# Side-chain changes in a minibinder against a Bacillus thioesterase

The binder covered a surface of a Bacillus thioesterase made up of an exposed strand edge, the helix beside it and nearby loops. This surface offered backbone hydrogen bonds, aromatic rings and several charged side chains.

Target sequence: MQKLSILNKRVEHLDTDASGVVHFSRYPSLMETAVLENLDNLKIGMHALESEQLDLVVSEMKIKYLSSAYFLDYLLIDIQINHIGTASFKITGEIYRQEQNGEKTLLSSAEMTYVIVNKCSGAVSRMPSYMKNTLKECYV

Starting binder, 72 residues: SEPVVDDAQIAIILDADDRARPPGATLEVTIRRLPRNRARIEVITTDPDGRQQRQVMRVRLRPGARLSFDHN

Folding the sequences together gives this model.
């Protein structure tokens, strides 16, 4: 079983509003960065799919915004494969703030559904076998 | 008519809703693609008293929209 890597992010001023609170839109952005970087490292990401005239699109996103993040917070974005279908897969993700005492506070959770599509037509396409097999190796 | 938006415009809408929520409230957002390059956005705000407000909007996505919030 190969575990996906956790994305680490220190909140920057540009991530925040005037009061130092992280924009809501940053949470799904961080989740997607964690997903796409992990897929790329596994050679099943955007570069691999493009060579086969395929693309990834998000068909559904559900996100819970539980607690705020602030400027200079140390964030951990942890993602897992939740489901693997014929033309789709689901990702579950959590964003934590790492506290000075070493504990983690859950700030947000999400579920994202990705669908494989033909890059030119946009039609739903079957996932390549190598991609499905690699995703299964990460699936718990 | 349904407004036509790209990913950046959806992010601006969601950030505005976040800023308008009562202090201590939680947000639950669902974005789902619909046929003909549309999307449904549902926002549920739950205040500390447990009261919920639910807003639903439908938008038409500009060609190439990925429902990605990778920023500028």
């Amino acid at each position: 079983m190969q575990k996906l890597s956790i994305l680490n992010k220190r909140v920057e001023h540009l991530d925040t509003d005037a009061s130092g609170v992280v924009h809501f839109s940053r949470y799904p952005s961080l989740m997607e960065t964690a997903v796409l970087e992990n897929l790329d490292n596994l050679k099943i990401g955007m570069h691999a799919l493009e060579s086969e005239q395929l693309d990834l699109v998000v068909s559904e996103m559900k996100i819970k915004y539980l607690s705020s993040a602030y400027f200079l917070d140390y964030l951990l974005i942890d993602i897992q494969i939740n489901h693997i279908g014929t033309a789709s897969f689901k990702i579950t993700g959590e964003i934590y703030r790492q506290e000075q005492n070493g504990e983690k506070t859950l700030l947000s959770s999400a579920e994202m559904t990705y669908v494989i599509v033909n890059k030119c037509s946009g039609a739903v396409s079957r996932m390549p076998s190598y991609m499905k097999n690699t995703l299964k190796e990460c699936y718990v | 008519s349904e407004p036509v938006v790209d990913d950046a415009q959806i992010a601006i809408i969601l950030d505005a809703d976040d800023r308008a929520r009562p202090p201590g409230a939680t947000l639950e957002v669902t974005i789902r693609r619909l046929p003909r390059n549309r999307a449904r956005i549902e926002v549920i705000t739950t205040d500390p008293d447990g009261r919920q407000q639910r807003q639903v909007m439908r938008v038409r996505l500009r060609p190439g929209a990925r429902l990605s919030f990778d920023h500028n």

The binder's first strand paired with the target strand, its first helix lay against target F24 and S25, and its C-terminal loop reached target V58 and E32. All structures and effects described here were computed predictions about the interface, not measurements. Each mutant was made from, and compared with, the baseline, meaning the best design up to that point. Residues belong to the binder unless labelled as the target's.

## I31R and F69H

Strand residue I31 paired its backbone with target M61, while loop residue F69 rested against target P28, S29 and M61. With I31R and F69H, predicted binding fell sharply. R31 kept the pairing, but H69 only grazed target S29, and R66 lost its salt bridge to target D55. Both changes added polarity near a methionine, which probably suited it poorly.

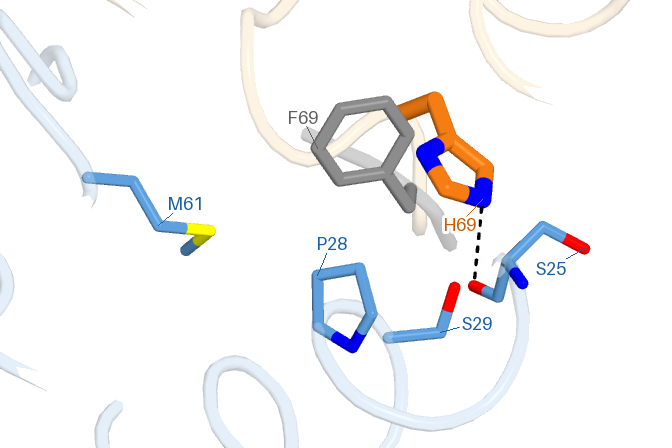
F69H, with the old side chain gray, the new one orange, and target S25, P28, S29 and M61 blue. The close-ups each come from a single predicted structure, whose polar contacts are dashed; the description keeps to bonds found in a majority of the models.

## A11E and R33N

Helix residue A11 lightly touched target S25, and strand residue R33 hydrogen-bonded to the backbone of target V58 and S59. The variant carrying A11E and R33N was predicted to be strongly destabilizing for binding. It could not be placed reliably on the target, so no contacts were available to explain the loss.

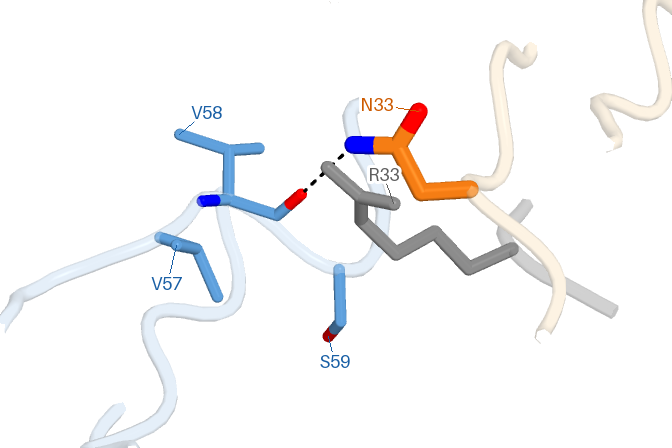
R33N beside target V57, V58 and S59.

## D15K and L67Y

Helix residue D15 hydrogen-bonded to target F24 and S25, and loop residue L67 leaned on target V58. The D15K and L67Y changes seemed to hurt modelled binding badly. Neither new residue held a contact, the binder shifted, and R66 and S68 lost polar bonds. Aspartate can accept hydrogen bonds from backbone amides at the start of a helix, a role lysine presumably could not fill.

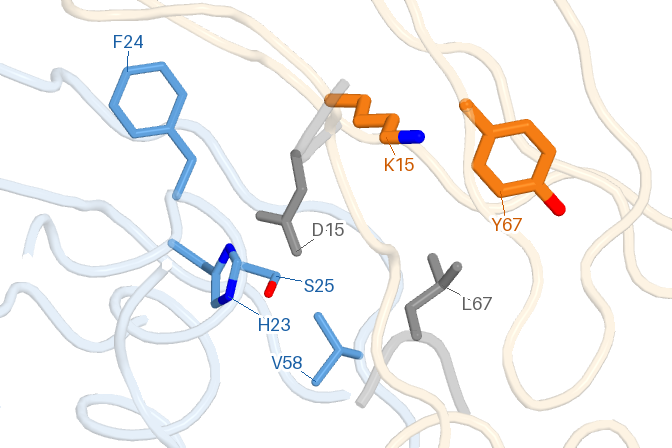
D15K and L67Y with target H23, F24, S25 and V58.

## R32Q and R66Y

R32 in the strand and R66 in the loop formed salt bridges with target E60 and D55, respectively. Predicted binding went down with R32Q and R66Y. Q32 still touched target E60 and Y66 met target V57, but both bridges vanished, along with R66's bonds to the target backbone. These acidic sites probably preferred positive partners.

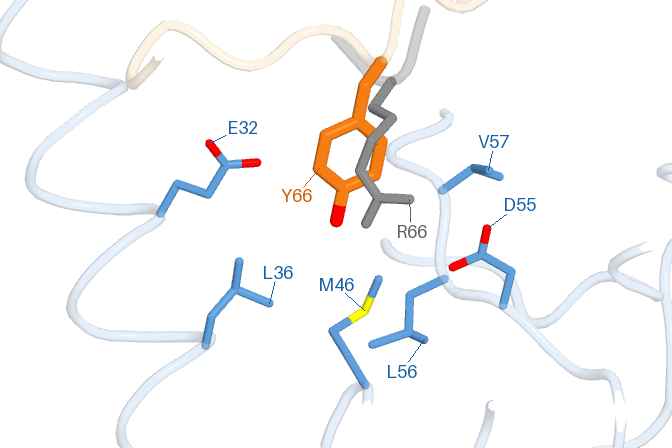
R66Y among target E32, M46, D55, L56 and V57.

## V29M and R32Y

In the strand, V29 contacted target F24 and R32 bridged to target E60. The computed verdict on V29M with R32Y was that it destabilized binding. M29 retained only its backbone bond to target I63, and Y32 touched target E60 without a charge pair. Either loss could have been responsible.

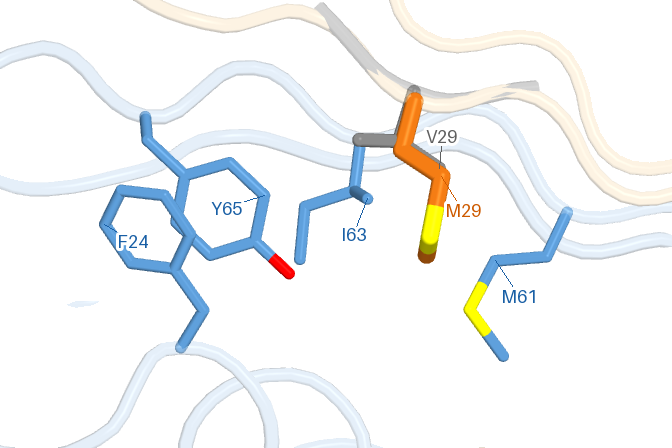
V29M near target F24, M61, I63 and Y65.

## L27V and D70A

Strand residue L27 paired with and lay against target Y65, while loop residue D70 brushed target S29, E32 and T33. The L27V and D70A changes appeared to help predicted binding, and both entered the baseline. V27 added contact with target F24, A70 settled against target E32, and the F69 backbone bonded to that glutamate. Valine's preference for strands and the removal of an acid near another acid may both have contributed.

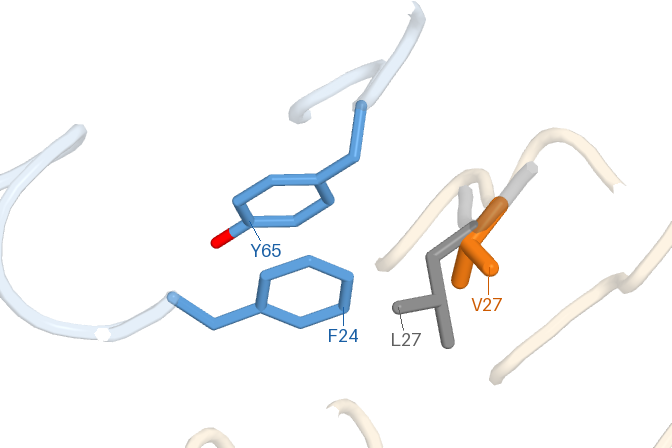
L27V beside target F24 and Y65.

## D49Q and N72Q

Loop residue D49 had no lasting target contact, and terminal N72 skimmed target R26. With D49Q and N72Q, predicted binding stayed about level, and the baseline stood. Q49 remained unengaged, while Q72 made a backbone hydrogen bond to target R26, perhaps worth little at a flexible chain end.

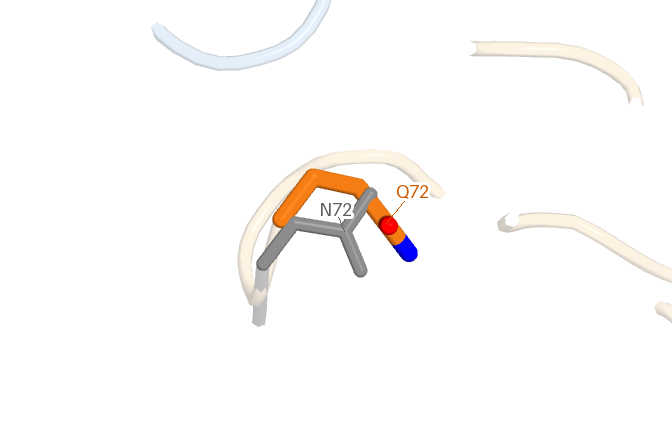
N72Q, with no target residue near enough to draw.

## D18Q and V27I

Helix residue D18 touched target F24, and V27 contacted target F24 and Y65. The D18Q and V27I variant was computed to stabilize binding and became the baseline. I27 kept the same partners, whereas Q18 hydrogen-bonded to the backbone of target V22 and F24 and also lay against target H23. Glutamine's longer, neutral side chain can both donate and accept hydrogen bonds, a plausible advantage, although it was not tested alone.

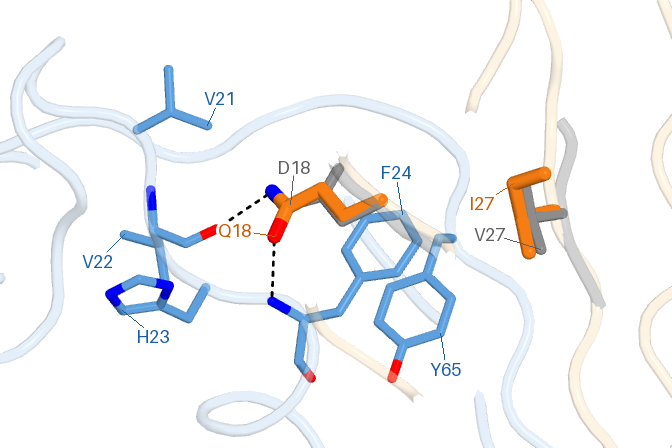
V27I and D18Q with target V21, V22, H23, F24 and Y65.

## F69V and A70E

In the loop, F69 covered target P28, S29 and M61, and A70 adjoined target E32. The F69V and A70E changes seemed to do little to predicted binding and were not kept. Neither new residue maintained a target contact, so the contacts did not explain this tolerance.

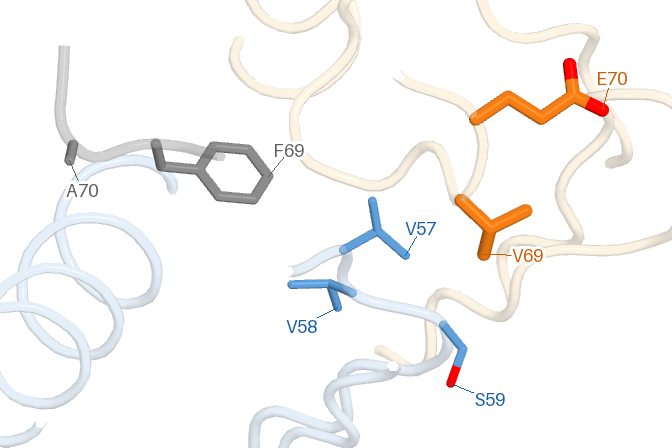
F69V and A70E, with the old binder overlaid on the new pose, near target V57, V58 and S59.

## L14F and I27Q

Helix residue L14 now touched target S25, while I27 sat against target F24 and Y65. Modelled binding dropped with L14F and I27Q. F14 reached target F24, S25, I63 and Y65, but Q27 lost target F24. Placing a polar amide beside the aromatic patch may have cost more than the added ring supplied.

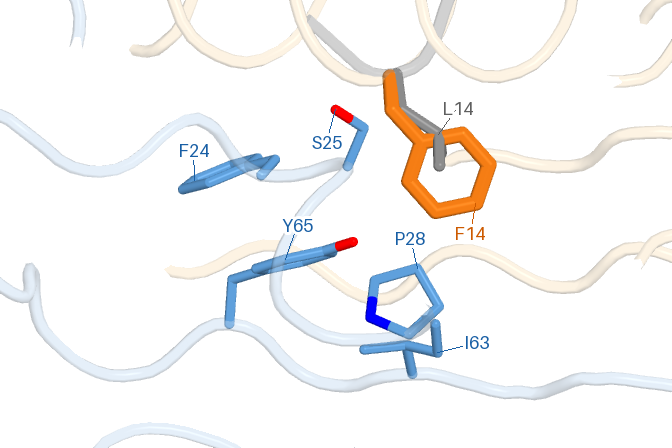
L14F among target F24, S25, P28, I63 and Y65.

## L67M and A70T

Loop residues L67 and A70 rested on target V58 and E32, respectively. The predicted verdict on L67M with A70T was neutral, leaving the baseline in place. Both replacements kept those partners, although T70 lacked alanine's backbone bond. Similar packing probably accounted for the similar result.

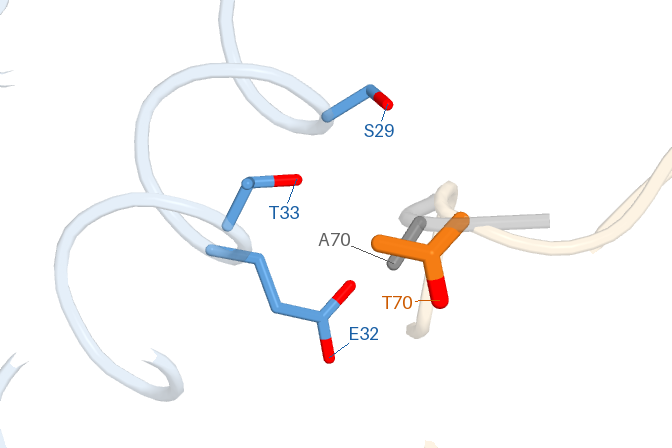
A70T beside target S29, E32 and T33.

## A11P and I31V

A11 grazed target S25, and I31 paired with target M61. The A11P and I31V changes appeared to hurt predicted binding. Both contacts survived, while F69 exchanged target S29 for target M112. Proline may have strained the helix, or the smaller valine loosened packing, but the contacts did not settle this.

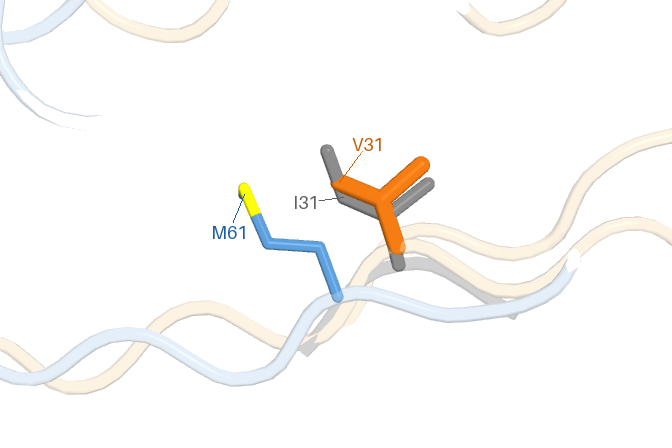
I31V next to target M61.

## I27V and M57K

I27 contacted target F24 and Y65, whereas M57, in the third strand, had no stable target partner. Computed binding stayed roughly put with I27V and M57K, and neither was adopted here. V27 reached both rings and K57 remained unengaged, suggesting that either branched residue served at position 27.

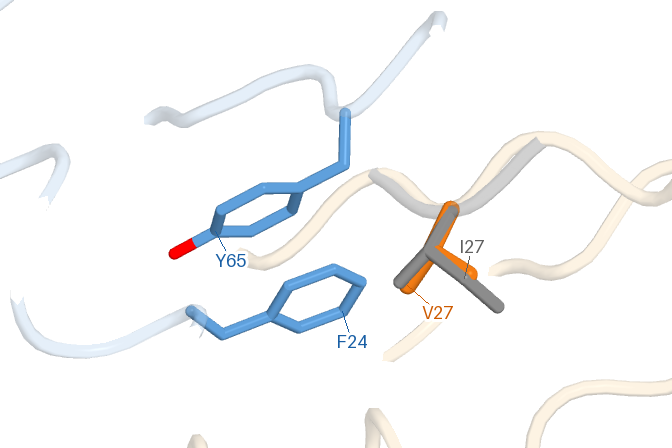
I27V beside target F24 and Y65.

## Q18L and T30H

Q18 bonded to the backbone of target V22 and F24, and strand residue T30 brushed target E60, M61 and K62. The Q18L and T30H variant was predicted to destabilize binding. L18 touched target F24 and Y65, H30 hydrogen-bonded to target E60, and R19 bridged to target D17. These gains apparently did not replace glutamine's hydrogen bonds.

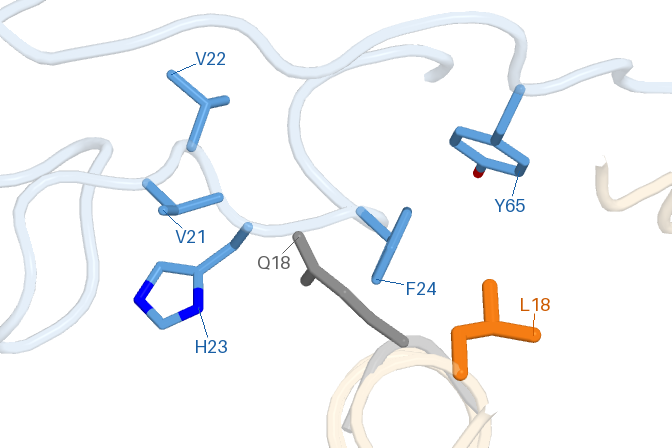
Q18L among target V21, V22, H23, F24 and Y65.

## Q18P and I27V

Q18 engaged target V22, H23 and F24, and I27 met target F24 and Y65. The Q18P and I27V changes seemed to harm modelled binding. V27 preserved its contacts, but P18 held none. Because valine had been tolerated, proline was the likelier cause, removing the amide and possibly distorting the helix.

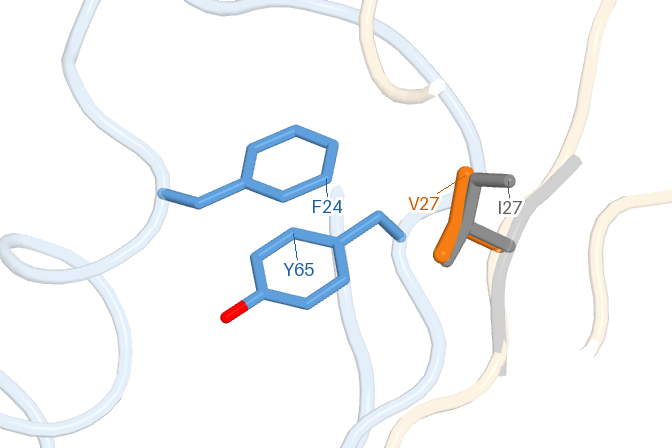
I27V with target F24 and Y65.

## D17V and I27V

Helix residue D17 had no consistent target contact, while I27 lay on target F24 and Y65. Predicted binding went up with D17V and I27V, and both were kept. V17 now reached target F24, and V27 retained both rings. Since I27V had brought no gain in other pairings, the new hydrophobic contact was the likelier reason.

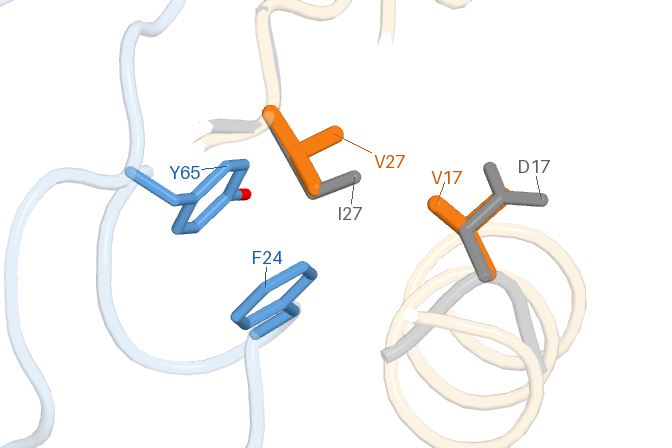
I27V and D17V beside target F24 and Y65.

## E28L and F69I

Strand residue E28 touched target K62 and K64, and F69 covered target P28, S29 and M61. The E28L and F69I variant was computed to be about neutral for binding, so the baseline stood. L28 kept target K64, I69 kept target P28 and S29, and L14 gained target F24, possibly offsetting the lost contacts.

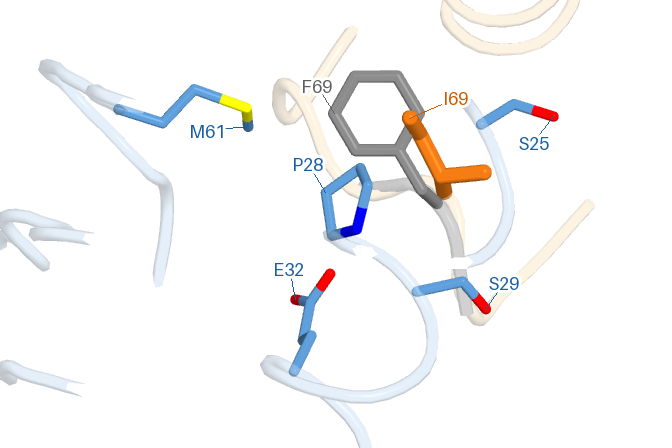
F69I among target S25, P28, S29, E32 and M61.

## The resulting design and the target's preferences

The best design carried D17V, D18Q, L27V and D70A, and its predicted binding was far better than that of the start, with a confidently modelled interface.

Final binder: SEPVVDDAQIAIILDAVQRARPPGATVEVTIRRLPRNRARIEVITTDPDGRQQRQVMRVRLRPGARLSFAHN

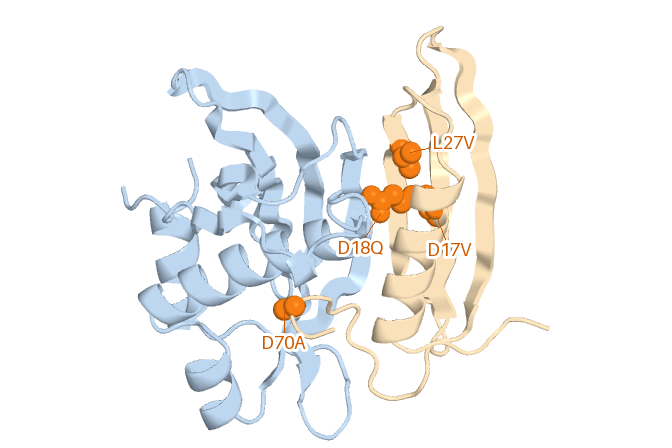
The final complex, with the target pale blue, the binder pale orange and side chains differing from the start as orange spheres.

The predictions favored a binder strand paired along target S59 to Y65, with compact hydrophobic side chains near target F24: valine at 17 and 29, and valine or isoleucine at 27. The target backbone from V22 to S25 was best served by polar partners, aspartate at 15 and glutamine at 18. Arginines at 32, 33 and 66 were favored along the stretch from target D55 to E60. Positions 67, 69 and 70 were more forgiving.

Because the changes came in pairs, these single-position preferences remained inferences. The predictions argued against proline in the helix, lysine at 15, polar replacements at 27 or 31, and trading hydrogen bonds or salt bridges for packing alone.